The starting design is a 64-residue minibinder that rests a helix and a strand against its target, an NADPH-dependent FMN reductase-like domain-containing protein.

Target: MAFGKSSTKSVAVIISSVRPGRNGPKVAGFIIDTLKKTLPQDVSLKIVDVAEWKLPTFEQAEIPFLIQSPELYSNELATRWSREIGSHDGFIFLVPEYNGSYAGSLKNAFDYLYHEWSGKPAMIVNYGGRPVEMLYGGKHFTDILSQLQMKLPSILPKISIATMDREKTAAGQELVFYEKSVEEQVRSDISNAWEDILKNLQVSSVSPASA

Starting design: GKITAAVAVPLKKDTDYSKILEELGISDDPEVKKDIKSMIKSIVKEDGTLIIYKKDGDIWIKRK

Predicted complex (target, then binder):
Amino acid sequence: MAFGKSSTKSVAVIISSVRPGRNGPKVAGFIIDTLKKTLPQDVSLKIVDVAEWKLPTFEQAEIPFLIQSPELYSNELATRWSREIGSHDGFIFLVPEYNGSYAGSLKNAFDYLYHEWSGKPAMIVNYGGRPVEMLYGGKHFTDILSQLQMKLPSILPKISIATMDREKTAAGQELVFYEKSVEEQVRSDISNAWEDILKNLQVSSVSPASA
Amino acid sequence: GKITAAVAVPLKKDTDYSKILEELGISDDPEVKKDIKSMIKSIVKEDGTLIIYKKDGDIWIKRK
Repeated sequence: MAFGKSSTKSVAVIISSVRPGRNGPKVAGFIIDTLKKTLPQDVSLKIVDVAEWKLPTFEQAEIPFLIQSPELYSNELATRWSREIGSHDGFIFLVPEYNGSYAGSLKNAFDYLYHEWSGKPAMIVNYGGRPVEMLYGGKHFTDILSQLQMKLPSILPKISIATMDREKTAAGQELVFYEKSVEEQVRSDISNAWEDILKNLQVSSVSPASA
Repeated sequence: GKITAAVAVPLKKDTDYSKILEELGISDDPEVKKDIKSMIKSIVKEDGTLIIYKKDGDIWIKRK
């Protein structure tokens, strides 16, 4: 009669930039601060920093689609990465923009795996130095996530570093916007995307309890 | 998983972030410390409804 019902969900906040002086950690903090009022008691966030993983360029003989469990990777690091990603119910991808698209470090980390990503809720926060209408990497990465049947929100939040006080942001170690209205719009977009993640997590948590 | 440290948010303006990093067992690497400090500072800016904790060597965040 006693049911142990696990309702705790885990969402990875993936910092995909790896370069020194990156803004990824600041962006992660800003996102988490934005979500604090809507983070349910049964959802935990985990910081997954790709820079700390030091993933070499993908070079396994088998393509990811054909590797169906963590113990089938022949590389210990790949097995650990598989178990890390596989342990999460959803993802927040922090997507820096370099050279008109998402970072190669993100694509490399993504290329290691298939089944560990497939079908899960994911949102993107795309950021870079150009005005938001010239940030394309988030949309490019959306197409990739769709190929793995990931469940995406209707809104793709974008952050232009050009709208920030760069001196204060560097000195204060946190994002400082010039205009509060811009900050409020970014927070609203993030919150709306997050609500879609929560809806998709709820669908996953409800479906298998019955016969 | 093993929780080895936890810091309840909120933190005050005069918070000693060096002590928080020490409590969370963050690397002595200056770049790692700077990165984690930047993230934590953004999280705790206004009010504290979160717990930042270390579980199996990793940083997690949950609602109080």

All structures and binding outcomes here are computed, not measured.

The binder's third strand pairs with a target strand, with backbone hydrogen bonds from I59 to target I47 and from I61 to target L45. Its second helix lies against target P25, A28 and G29, and supplies D35 for a salt bridge with target R22. Each variant is made from, and compared with, the best design so far, called the parent. Residues belong to the binder unless marked as the target's.

## Variant 1: D58->S

Grafting D58->S onto the parent greatly loosens its predicted grip on the target. In the third strand, D58 forms a salt bridge with target K46, although it also lies near the like-charged target E84. Serine leaves the binder without a reliable pose, suggesting that the attraction outweighs the repulsion. D58 stays.

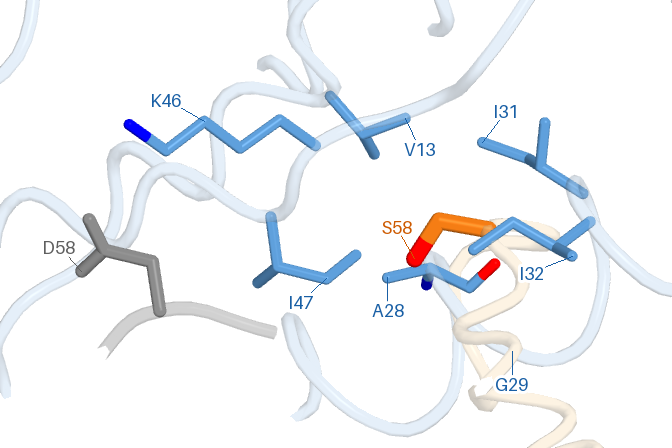
D58->S overlaid on the parent's pose near target K46 and I47, with the old side chain gray, the new one orange and target residues blue. Throughout, dashed lines are the polar contacts of just the one model drawn; the discussion ignores those that don't recur across predictions.

## Variant 2: I59->Y

In this model, I59->Y appears to leave the binder far worse at binding. I59 both pairs with and packs against target I47, whereas the variant cannot be placed with confidence. A bulky aromatic ring may fit poorly where the strands meet, and the parent is retained.

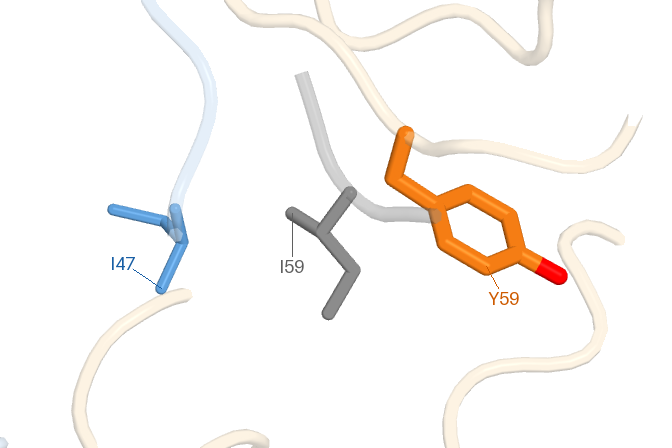
I59->Y beside target I47.

## Variant 3: S42->K

As a variant of the parent, S42->K is predicted to be a much weaker binder. S42, in the second helix, sits against target G29, and no convincing complex emerges with lysine. Glycine allows helices to approach closely, probably leaving little room for a long, charged side chain. Serine is kept.

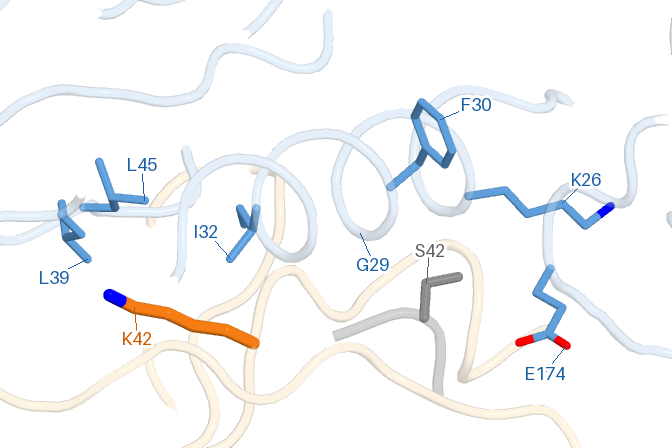
S42->K overlaid on the parent's pose, with target K26, G29 and F30.

## Variant 4: I43->M

Introducing I43->M improves the parent's predicted grip. I43, in the loop after the second helix, touches target G29 and I32, yet methionine makes no lasting contact. Instead the binder shifts, and Y17 in its first helix gains a hydrogen bond to target K36. The benefit may therefore come indirectly, through repositioning. This variant becomes the parent.

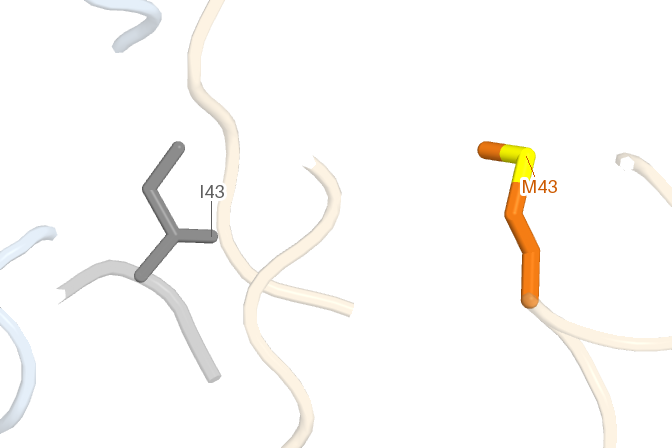
I43->M, with the previous binder overlaid on the new pose.

## Variant 5: I61->L

In the model, I61->L appears to make binding worse. Leucine preserves this strand position's packing with target I32, L45 and I47, as well as its backbone pairing. The losses lie elsewhere: L21 leaves target A28, and L50 leaves target K36. Moving the side chain's branch point may subtly alter how the binder sits. I61 remains.

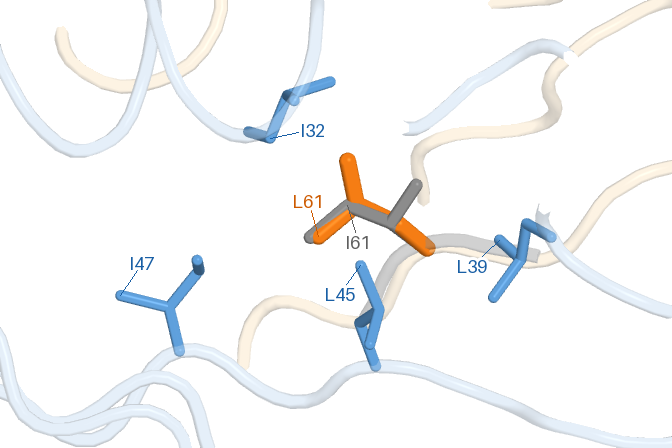
I61->L among target I32, L39, L45 and I47.

## Variant 6: I59->N

The I59->N variant is expected to bind much more weakly than the parent. Isoleucine's pairing and packing with target I47 give way to an uncertain pose. Since asparagine is small compared with tyrosine, bulk alone cannot explain both results. The position more likely needs a nonpolar, beta-branched residue that favors a strand. The parent is unchanged.

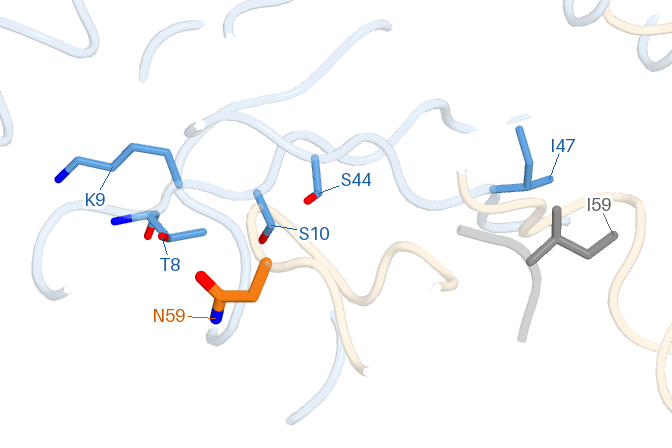
I59->N overlaid on the parent's pose, with target S10, S44 and I47.

## Variant 7: D16->T

Placing D16->T in the parent sharply weakens its modelled hold. The loop residue D16 lies against target Q173 and E174. Removing its charge might seem to relieve repulsion from that glutamate, but the variant has no dependable pose. The contacts do not explain the loss, and D16 stays.

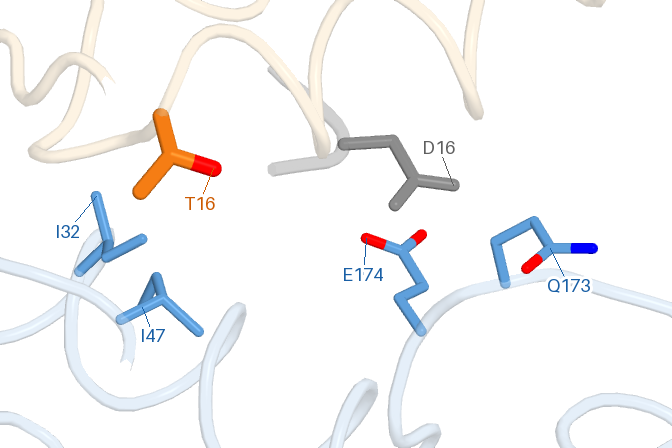
D16->T overlaid on the parent's pose, with target Q173 and E174.

## Variant 8: Y17->Q

As computed, Y17->Q leaves the binder worse at binding. From the first helix, Y17 covers target G29, I32, D33 and K36 and hydrogen-bonds to that lysine. Glutamine holds no steady contact, and the binder shifts. D35 regains its salt bridge with target R22, but L11 parts from target K36 and D16 from target Q173. The broad ring seems to support this pose, so tyrosine is retained.

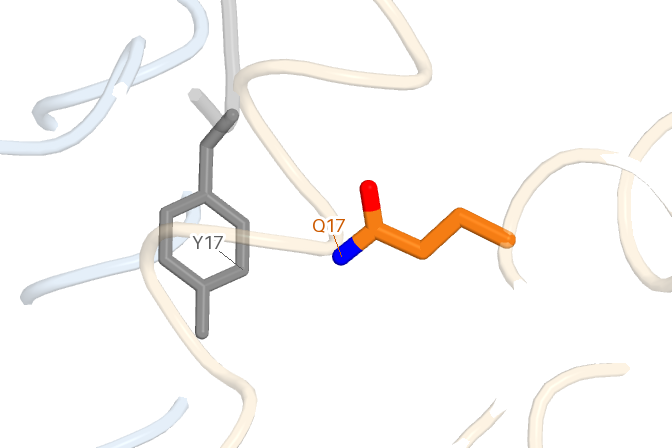
Y17->Q, with the previous binder overlaid on the new pose.

## Variant 9: G48->I

Compared with the parent, G48->I is predicted to be a much stronger binder. Glycine at this loop position makes no consistent contact. In the variant, which adopts a different pose, isoleucine rests against target K36 and K37, and its backbone hydrogen-bonds to target K36. Lysines have long hydrocarbon stems beneath their charged tips, which plausibly offer it a nonpolar surface. The replacement joins M43 in the new parent.

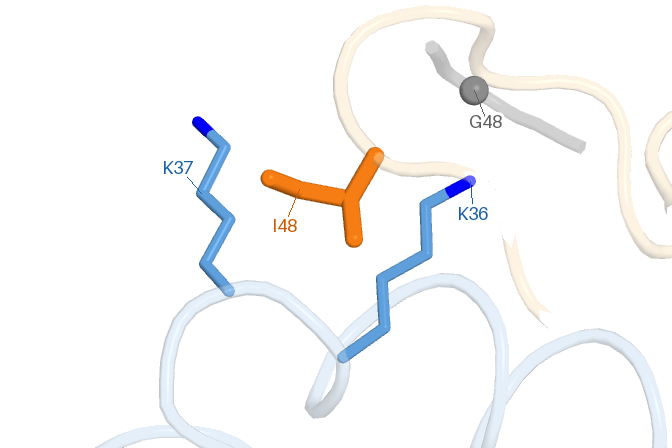
G48->I beside target K36 and K37, with the previous binder overlaid on the new pose.

## Variant 10: I59->E

Grafting I59->E onto this parent greatly loosens its predicted grip. I59 still pairs with and leans on target I47, while glutamate yields no trustworthy pose. A charge is probably costly beside this nonpolar side chain, consistent with the preference inferred from tyrosine and asparagine. Isoleucine stays.

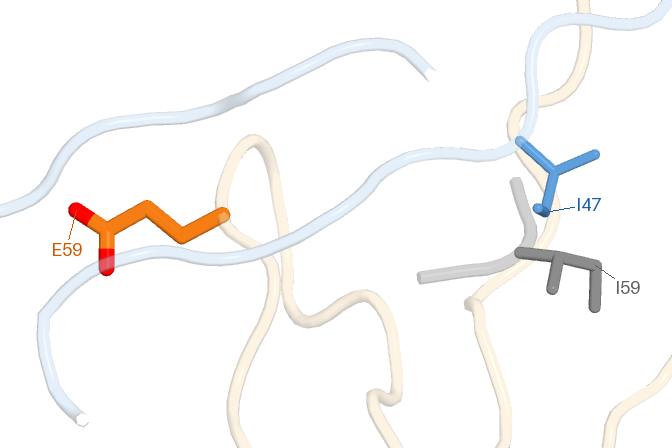
I59->E overlaid on the parent's pose beside target I47.

## Variant 11: K64->L

In this model, K64->L appears to make binding far worse. Both versions of the binder's terminal residue hydrogen-bond to target Q41 through the backbone, but the overall pose differs. The local contact does not account for the result. The parent keeps K64.

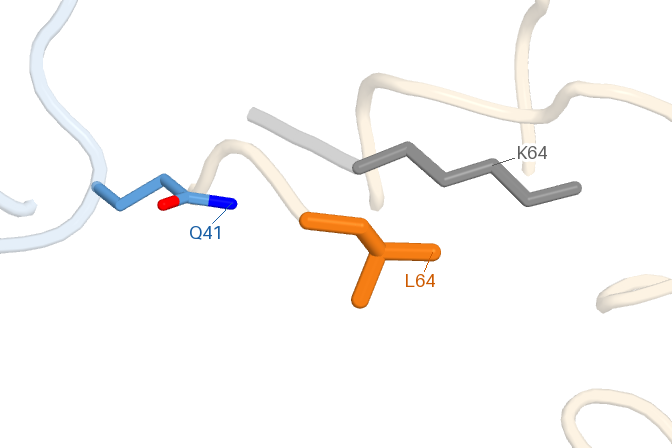
K64->L beside target Q41.

## Variant 12: M39->I

The M39->I variant is a much weaker predicted binder than its parent. M39 reaches from the second helix to target P25, A28 and I47. Isoleucine maintains none of these contacts, and S38 also loses its packing against target K26. The shorter, branched side chain probably lacks methionine's reach and flexibility. M39 is retained.

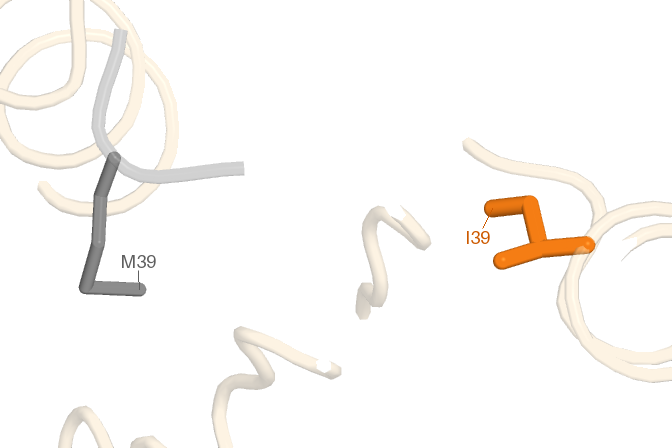
M39->I, with the previous binder overlaid on the new pose.

## Variant 13: W60->Y

Introducing W60->Y greatly weakens the parent's computed hold. From the third strand, tryptophan spans target S10, S44, L45 and K46, whereas tyrosine reaches only the last of these. Contacts also rearrange elsewhere: S42 loses its hydrogen bond to target K26, and M43 and K45 stop packing against target D33. New loop contacts with target D33, K36 and E174 apparently cannot compensate. The larger ring seems better suited to this surface, and it stays.

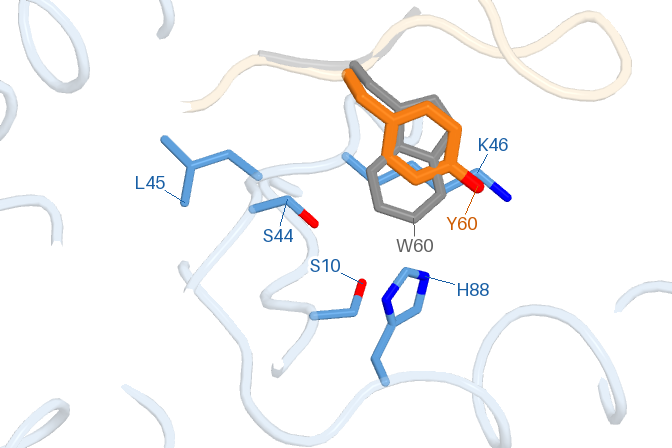
W60->Y with target S10, S44, L45, K46 and H88.

## Variant 14: K41->M

As modelled, K41->M leaves the binder far worse at binding. K41, in the second helix, only grazes target G172, Q173 and E174. Methionine settles against target Q173, and S42 gains contact with target E174, so the contacts offer no clear explanation. Losing a positive charge near that glutamate may contribute. Lysine is kept.

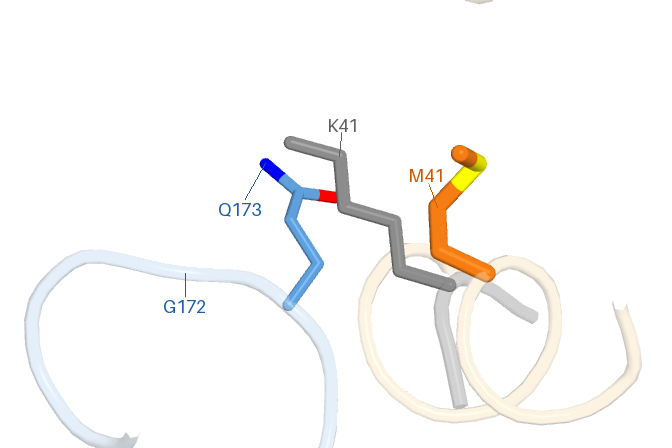
K41->M near target G172 and Q173.

## Variant 15: M43->I

As a variant of the parent, M43->I is predicted to bind much more weakly. M43 now lies against target G29, I32 and D33, and restoring isoleucine leaves no credible pose. The starting design docked with isoleucine here, which suggests that this position's needs depend on the surrounding loop and pose. M43 stays.

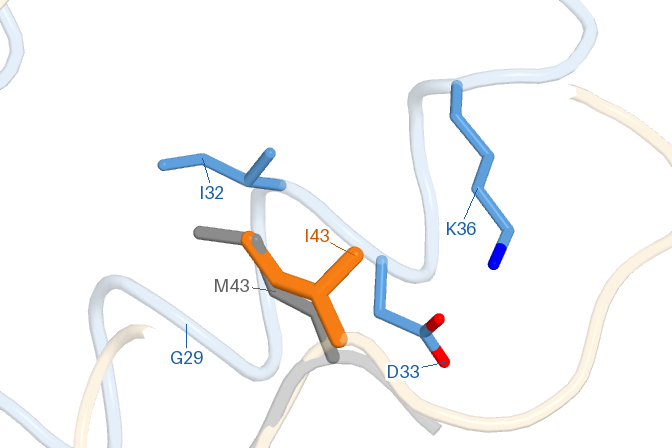
M43->I among target G29, I32, D33 and K36.

## What this target wants

The best design carries I43->M and G48->I. Its interface is modelled with confidence, and its predicted binding is far better than that of the starting design.

Final design: GKITAAVAVPLKKDTDYSKILEELGISDDPEVKKDIKSMIKSMVKEDITLIIYKKDGDIWIKRK

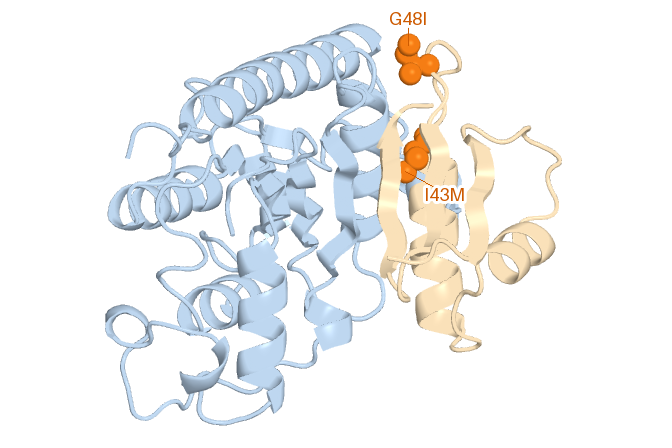
The final complex, with the target pale blue, the binder pale orange and the side chains that differ from the start as orange spheres.

The predictions favor a binder strand paired with target L45 through I47. Along it, they prefer an acidic residue at 58 for target K46, beta-branched isoleucines at 59 and 61, and a broad tryptophan ring at 60. In the second helix, they favor a long, flexible methionine at 39 and a small residue at 42, opposite target G29. The following loop does best with methionine at 43 against the target helix and isoleucine at 48 against target K36 and K37. In that pose, D47 forms salt bridges with both lysines, although its contribution is untested.

The predictions argue against polar, charged or bulky aromatic replacements at 59, a long charged side chain at 42, and reduced reach at 39 or 60. They also favor keeping K41 and K64 and, at least in the earlier pose, D16 and Y17. A residue with few visible contacts is not necessarily free to change.